A tyrosine on a helix of the DUF4367 domain-containing protein from Veillonella marked the site examined here, a hydrophobic patch bordered by charged and polar side chains. The binder was a 122-residue nanobody. All structures and binding effects came from computation rather than experiment.

Target sequence: MDIIRVELEEKYIADAEPREECIAFSVYIKSGDFSGRGTFVYTVNEFRELISQLKLIYITLDGEVRIAYDDSDDYVHIICNSYGHIKVEAQLGGSWRDNWVKLLLNTDQTVLNDVIQQCNSILKK

Starting nanobody: EVQLQASGGGFVQPGGSLRLSCAASGADLSTADNGWFRQAPGKEREFVSAILIDIKIRHYYADSVKGRFTISRDNSKNTVYLQMNSLRAEDTATYYCAWVVEDESGRVTRYWGQGTQVTVSS

Predicted complex (target, then binder):
Amino acid sequence: MDIIRVELEEKYIADAEPREECIAFSVYIKSGDFSGRGTFVYTVNEFRELISQLKLIYITLDGEVRIAYDDSDDYVHIICNSYGHIKVEAQLGGSWRDNWVKLLLNTDQTVLNDVIQQCNSILKK
Amino acid sequence: EVQLQASGGGFVQPGGSLRLSCAASGADLSTADNGWFRQAPGKEREFVSAILIDIKIRHYYADSVKGRFTISRDNSKNTVYLQMNSLRAEDTATYYCAWVVEDESGRVTRYWGQGTQVTVSS
Repeated sequence: MDIIRVELEEKYIADAEPREECIAFSVYIKSGDFSGRGTFVYTVNEFRELISQLKLIYITLDGEVRIAYDDSDDYVHIICNSYGHIKVEAQLGGSWRDNWVKLLLNTDQTVLNDVIQQCNSILKK
Repeated sequence: EVQLQASGGGFVQPGGSLRLSCAASGADLSTADNGWFRQAPGKEREFVSAILIDIKIRHYYADSVKGRFTISRDNSKNTVYLQMNSLRAEDTATYYCAWVVEDESGRVTRYWGQGTQVTVSS
């Protein structure tokens, strides 16, 4: 069974200017026998924008969003086609570790709804 | 339960205007995202316009309707509107409103209204 989980790792205030509130979160993906976890850090405003982009895809049944973080080669790319089908492409595990995985999921709006719910939950914590 | 009632369709000549309305019951409009879609006979349903609610209200339009259509909402009437100006024959379609409601857990659900027919013909 294919799984995507978005989990809060930490909320903190950045040391560098501007001293913004930040959310460290992980994305875990399993597709068949392959799984991976990547960690990402967004400001609270960037995280809200991510949620807005996911919701835009959800209501328009079209579009794409990329979860990425400058300190890592990891990414999660969520793509919706005009029929509402969801493709998720991901690289997880970090660029300075020995092991990483590249994953592809072909799925549906259920995954997008789950990701939106999990992100909303993180923001409210 | 969320129920959506769309209205305001009809026959209009090219260059004319119509205003569609979509009233909701069973949901608080202030927390919902809203959208309009349309479907012409023999074609796939396509996106027309949306309002997303986050830290600020954002309005989105399909390229084919930008500058001619305006989405708006009235929270006191729990209603979203689509003002359609400079109508063209290719705007002929059944128009559907959609509402995306977020529950307390953060889960979103999409609700569809029944369609309203817009016919643009000389």

Residues were numbered sequentially along each chain, not by an antibody scheme. Of the nanobody's binding loops, CDR3 ran from target Y58 along the helix bearing N113, Q117 and N120. CDR2 faced target R48 to L56, and CDR1 reached target K55, while framework phenylalanines covered target I59 to L61. Each design was made from and compared with the best one so far, termed the template.

## Design 1: D103->E and R107->Y

With D103->E and R107->Y in CDR3, predicted binding improved. R107 had formed a salt bridge with target D114 and rested on N113 and Q117; the tyrosine lay against all three. Position 103 lost a marginal contact with target K124, and binder D33 lost its salt bridge to target K55. A broad ring may have suited this helix surface better than a charge, although neither substitution was tested alone. Both were carried forward.

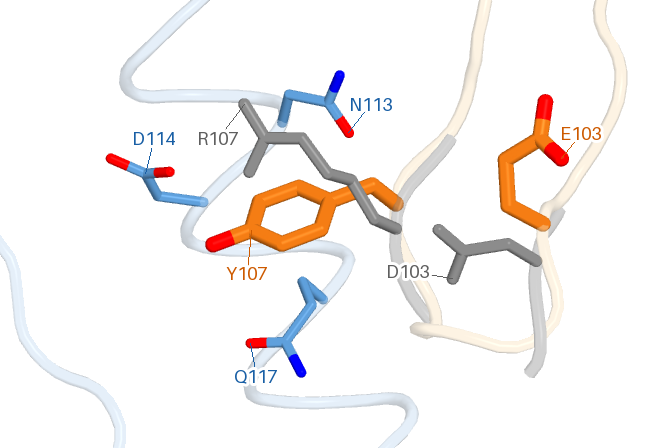
R107->Y and D103->E with target N113, D114 and Q117, showing old side chains in gray, new ones in orange and target residues in blue. Each close-up shows one of several predicted models, with close polar atoms joined by dashes; a bond that most other predictions lack is treated as absent in the text.

## Design 2: V100->M and Y107->V

The computed effect of V100->M and Y107->V in CDR3 was strongly unfavorable. V100 had sat against target Y58 and I59, and Y107 against target N113, D114 and Q117. The variant could not be placed reliably on the target, so no new contacts were available to explain the loss. The template was retained.

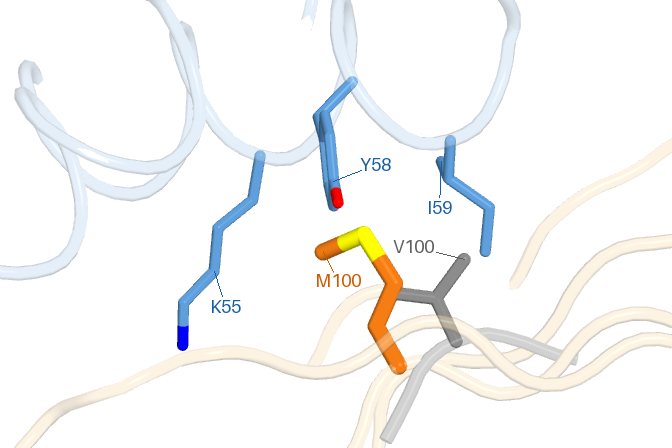
V100->M with target K55, Y58 and I59.

## Design 3: D33->N and S105->T

In predicted binding, D33->N in CDR1 with S105->T in CDR3 was an improvement over the template. Position 33 only grazed target K55 and I59 before and after, and position 105 kept its backbone hydrogen bond to target Q117. The contacts thus did not explain the gain, though removing a charge that no longer had a partner may have helped. Both substitutions entered the template.

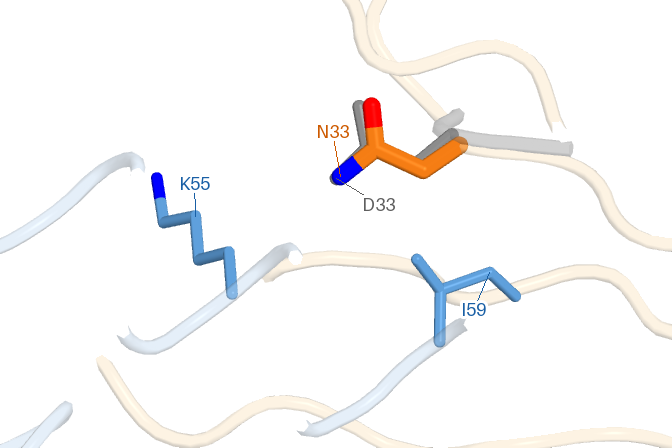
D33->N with target K55 and I59.

## Design 4: L52->Y and Y107->T

The design carrying L52->Y in CDR2 and Y107->T in CDR3 was predicted to bind much less tightly than the template. L52 had rested on target S52 and K55, whereas the tyrosine hydrogen-bonded to S52 and spread over K55, L56 and I59. However, T107 kept only a faint contact with target Q117, and binder R58 lost its salt bridge to target E49. These losses apparently outweighed the new contacts, including those of binder N33, E44 and E46. Neither substitution was kept.

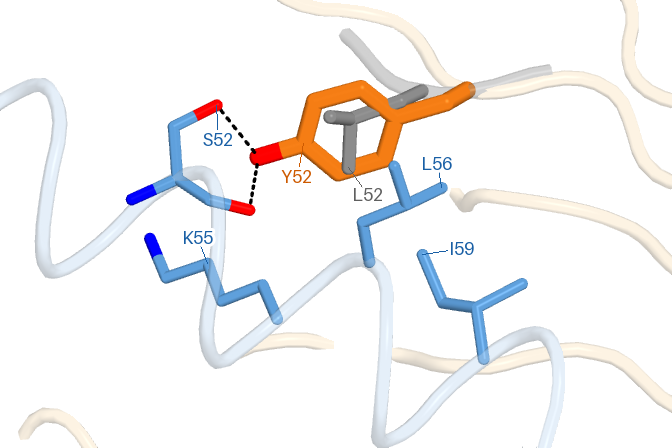
L52->Y with target S52, K55, L56 and I59.

## Design 5: E102->H and E104->Q

Placed in the template's CDR3, E102->H and E104->Q shifted modelled binding sharply for the worse. H102 preserved the hydrogen bond to target N120 but not the salt bridge to target K55, consistent with a mostly neutral side chain. Q104 lost the backbone hydrogen bond to target K124. Removing negative charge near these lysines was a plausible cause, and the pair was dropped.

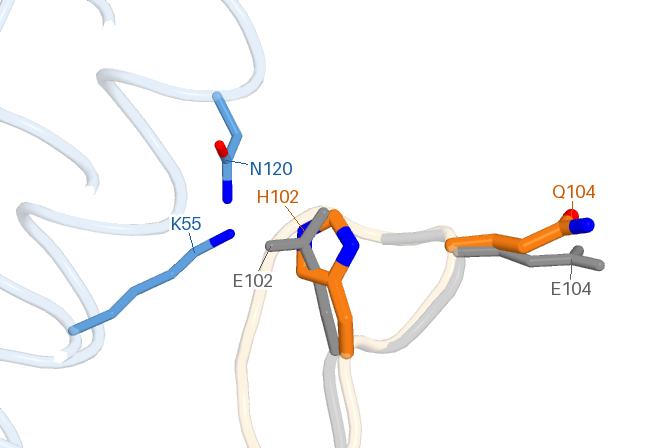
E102->H and E104->Q with target K55 and N120.

## Design 6: V108->Y and R110->L

For V108->Y and R110->L in CDR3, the computed verdict was a severely impaired binder. R110 had hydrogen-bonded to target Q109 and the Y58 backbone while lying against Y58 and L61. Leucine, whose side chain cannot donate hydrogen bonds, scarcely reached the target. Y108 kept the valine's contacts and added a hydrogen bond to target K55, possibly at the expense of binder E102, whose salt bridge to that lysine disappeared. The bond from binder E104 to target K124 was also lost. The template stood.

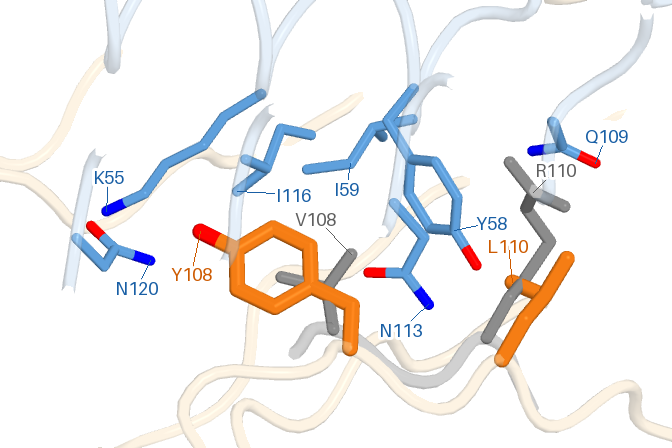
V108->Y and R110->L with target K55, Y58, Q109, N113 and I116.

## Design 7: L52->I and T109->A

With L52->I in CDR2 and T109->A in CDR3, predicted binding suffered greatly, and the nanobody adopted a different pose. I52 lost the leucine's contact with target K55 and only brushed S52. Position 109 exchanged a slight contact with target Y58 for one with I59. Isoleucine branches closer to the backbone than leucine and may have fitted poorly, but an altered CDR3 conformation was also possible. Both were discarded.

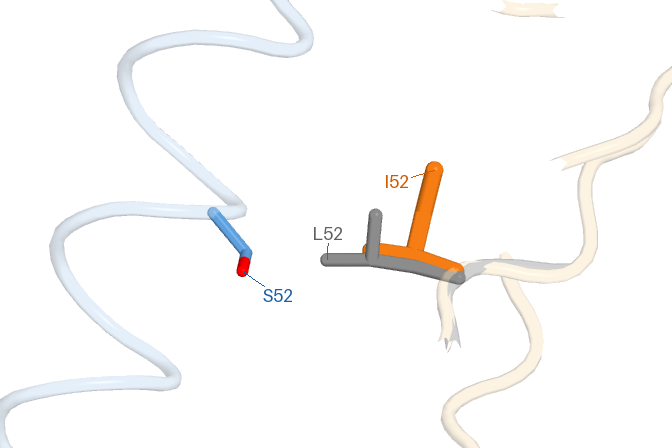
L52->I with target S52, the old binder laid onto the new pose.

## Design 8: T105->L and V108->I

The modelled effect of T105->L and V108->I in CDR3 was highly unfavorable. Backbone hydrogen bonds to target Q117 and N113 persisted, and I108 met target Y58 and I116 as valine had. Elsewhere, binder Y107 lost contact with target N113 and binder N33 gained contact with target I59. These small differences did not account for so large a decline. The template was unchanged.

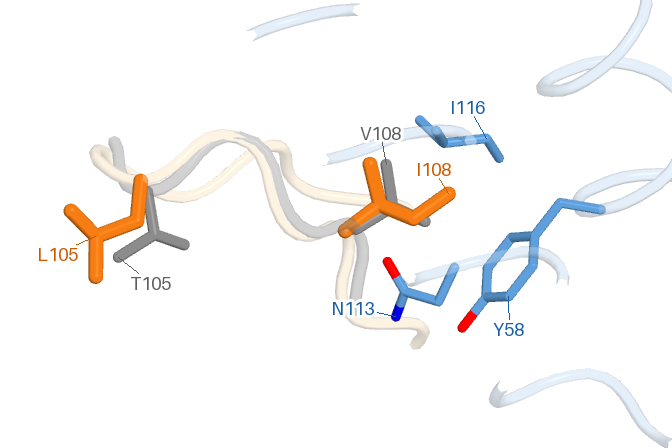
V108->I and T105->L with target Y58, N113 and I116.

## Design 9: R58->M and Y107->T

In predicted binding, R58->M in CDR2 with Y107->T in CDR3 was a large step backward. Uncharged methionine could not replace the arginine's salt bridge to target E49 and found no stable partner. Threonine hardly reached target Q117, where tyrosine had covered both Q117 and N113. Either loss could have been responsible, and neither substitution was adopted.

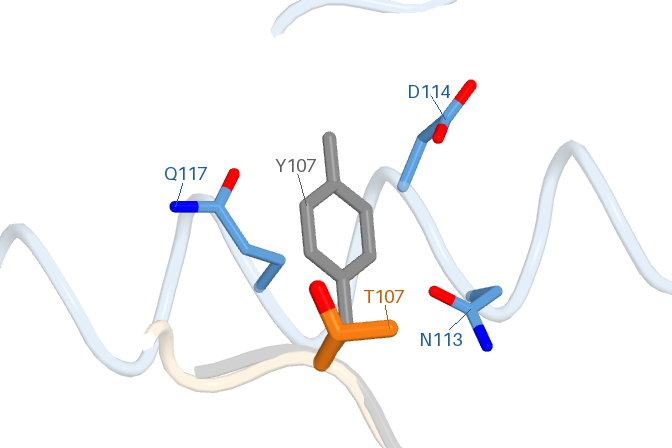
Y107->T with target N113, D114 and Q117.

## Design 10: Y107->W and V108->A

The design with Y107->W and V108->A in CDR3 was expected to bind far less tightly than the template. Tryptophan kept the tyrosine's contacts and added target D114. Alanine retained contact with target Y58 and N113 but fell short of I116, and binder G106 lost its backbone hydrogen bond to target N120. An underfilled hydrophobic space at position 108 was one likely cost, although the larger ring may also have displaced the loop. The pair was set aside.

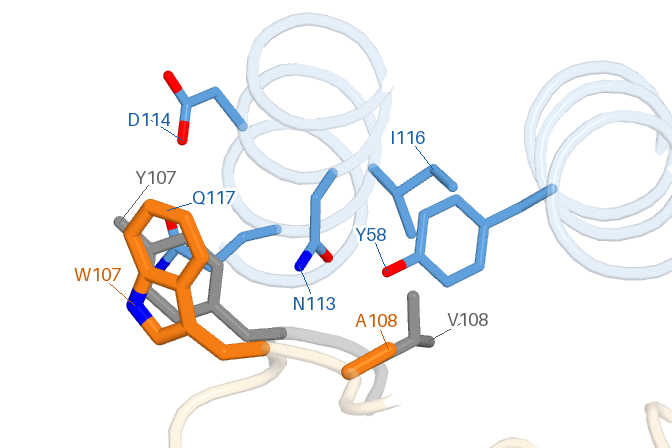
Y107->W and V108->A with target Y58, N113, D114, I116 and Q117.

## Design 11: E104->A and T109->I

Introduced into CDR3, E104->A and T109->I moved computed binding steeply downward. In the template, E104 had made a backbone hydrogen bond to target K124, and T109 had only skimmed target Y58. No dependable model of the new complex emerged, so the cause remained unresolved and the template was kept.

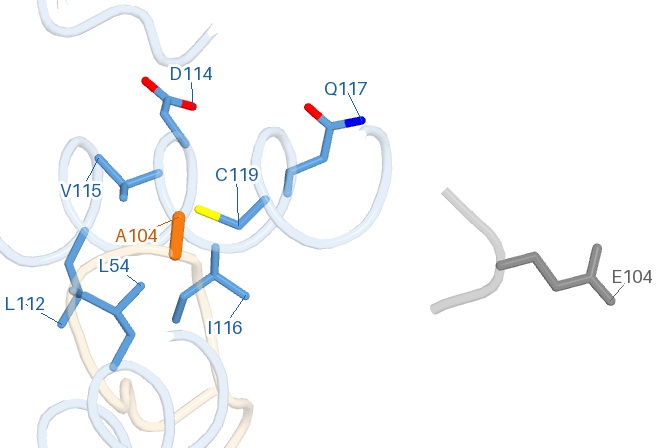
E104->A, with the variant laid onto the template's pose, and target residues including D114, I116 and Q117.

## Design 12: A50->L and G106->H

For A50->L in CDR2 and G106->H in CDR3, the prediction was a much poorer binder. A50 had touched target I59, and the G106 backbone had hydrogen-bonded to target N120. Both substitutions added bulk where small residues approached the target closely. Crowding was only a conjecture, because the variant's position on the target was uncertain. Neither was retained.

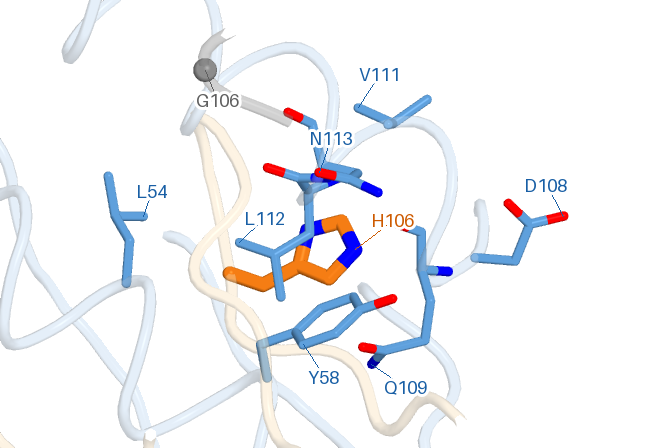
G106->H, with the variant laid onto the template's pose, and target residues including Y58, Q109 and N113.

## Design 13: L52->Y and D54->T

With L52->Y and D54->T in CDR2, modelled binding suffered heavily. Y52 again hydrogen-bonded to target S52 and covered more of the helix than leucine, while T54 lost the aspartate's hydrogen bond to that serine. Binder R58, F37 and R110 lost their respective interactions with target E49, T60 and Q109. The E49 salt bridge had also vanished in design 4, suggesting that the bulky tyrosine disturbed the seating of CDR2. The template remained in place.

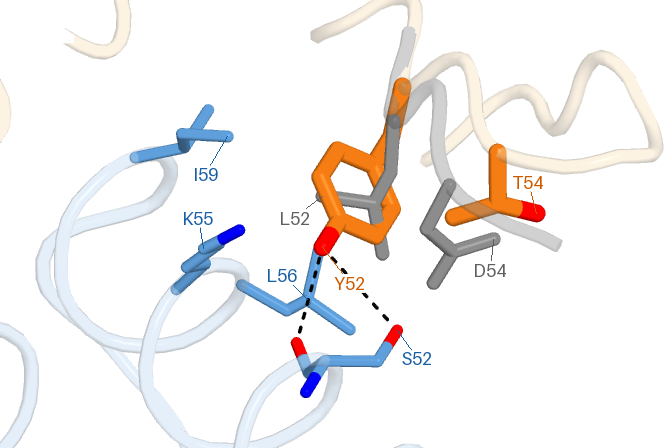
L52->Y and D54->T with target S52, K55, L56 and I59.

## Design 14: R58->E and Y107->S

The predicted effect of R58->E in CDR2 and Y107->S in CDR3 was very unfavorable. Charge reversal removed the salt bridge to target E49, which would be expected to repel a glutamate, and E58 made no lasting contact. Serine still met target Q117 but, unlike tyrosine, missed N113. As in design 9, the two effects could not be separated, and both substitutions were dropped.

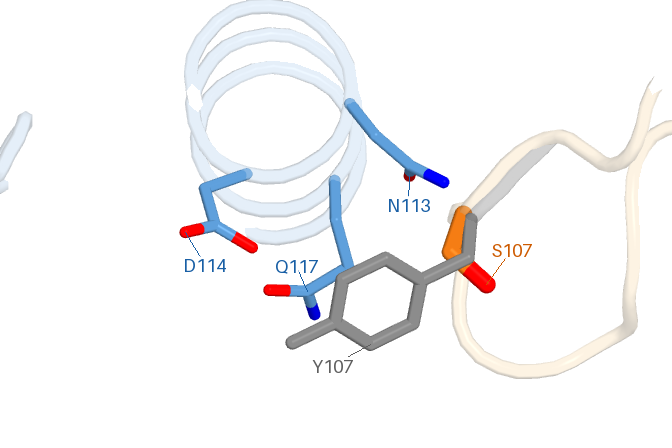
Y107->S with target N113, D114 and Q117.

## Design 15: I55->R and V108->L

In computed binding, I55->R in CDR2 with V108->L in CDR3 was an advance on the template. L108 preserved the valine's contacts with target Y58 and I116 and its backbone hydrogen bond to N113, and also reached target K55. Binder L52 lost contact with that lysine, while binder N33 settled against target I59. R55 lay against target R48 as isoleucine had, but brought like charges together. Fuller packing by leucine therefore seemed the likelier benefit, although it was not isolated. Both substitutions were carried forward.

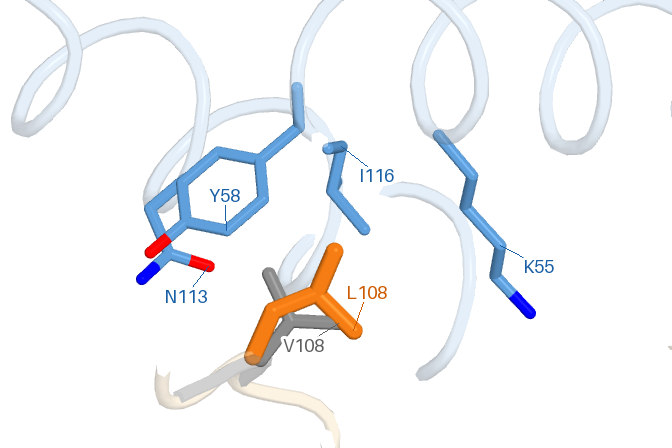
V108->L with target K55, Y58, N113 and I116.

## Design 16: G106->P and R110->K

The design bearing G106->P and R110->K in CDR3 was predicted to bind much more weakly than the template. Proline, which lacks a backbone NH, rested on target Q117 but lost the glycine's hydrogen bond to N120. K110 kept the interactions with target Y58 but not those with Q109 and L61, suggesting that charge alone could not replace arginine's broad guanidinium group. Binder T105 also lost its bond to target Q117, and binder W112 its contact with target L61. The pair was rejected.

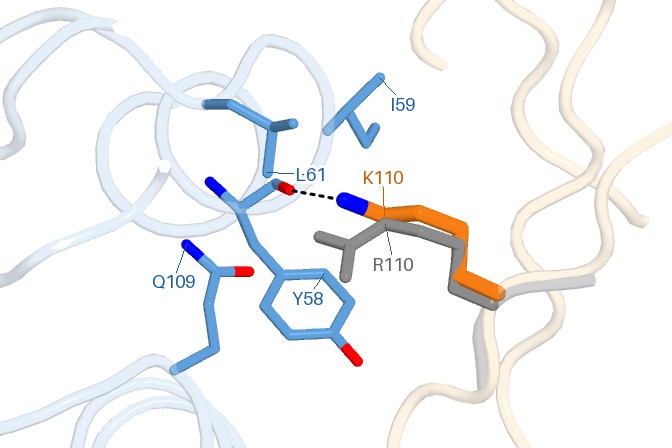
R110->K with target Y58, I59, L61 and Q109.

## Design 17: D54->S and G106->K

Placed in the template, D54->S in CDR2 and G106->K in CDR3 caused a large unfavorable shift in predicted binding. S54 lost the hydrogen bond to target S52, and K106 replaced the backbone bond to target N120 with glancing contacts. Binder R58 and E102 also lost their respective links to target E49 and N120, so both loops appeared to have loosened. Neither substitution was kept.

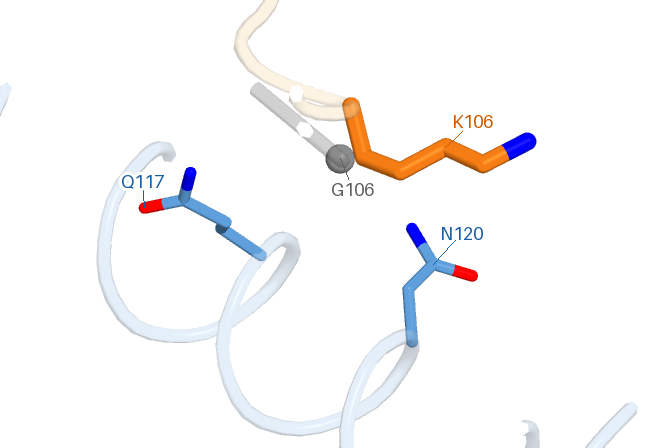
G106->K with target Q117 and N120.

## Final design and target preferences

Design 15 was the best overall, combining D33->N, I55->R, D103->E, S105->T, R107->Y and V108->L. Its interface was modelled with confidence, and its predicted binding was far better than that of the starting nanobody.

Final sequence: EVQLQASGGGFVQPGGSLRLSCAASGADLSTANNGWFRQAPGKEREFVSAILIDRKIRHYYADSVKGRFTISRDNSKNTVYLQMNSLRAEDTATYYCAWVVEEETGYLTRYWGQGTQVTVSS

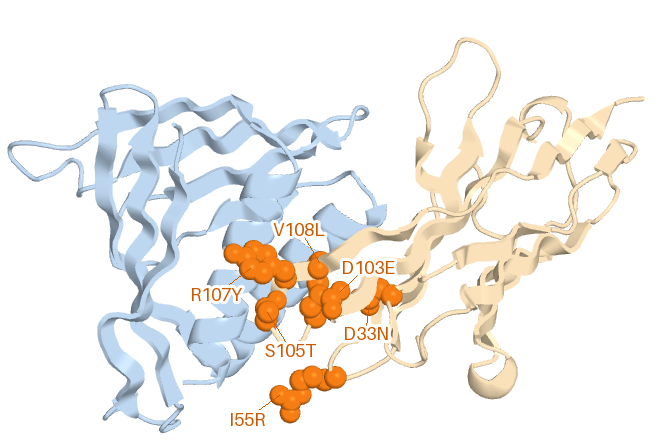
The final complex, with the target in pale blue, the binder in pale orange and side chains that differ from the start as orange spheres.

Because substitutions came in pairs, preferences at single positions remained inferences. The predictions favored a CDR3 that enclosed target Y58 with valine at 100, leucine at 108 and a hydrogen-bonding arginine at 110. They also favored tyrosine at 107 over target N113 and Q117, and glycine at 106 within a run of backbone hydrogen bonds to that helix. The preferred polar partners were binder E102 for target K55, binder R58 for target E49 and binder D54 for target S52, with leucine alongside at binder position 52. Framework F37, F47, Y60 and W112 supplied aromatic contacts with target L56, T60 and L61, but were never varied.

The predictions argued against small side chains at binder position 107, replacement of G106 or R110, tyrosine or isoleucine at 52, and loss of the charges at 54, 58 and 102. Added contact area was no guarantee of better computed binding, particularly when established hydrogen bonds and salt bridges were lost with it.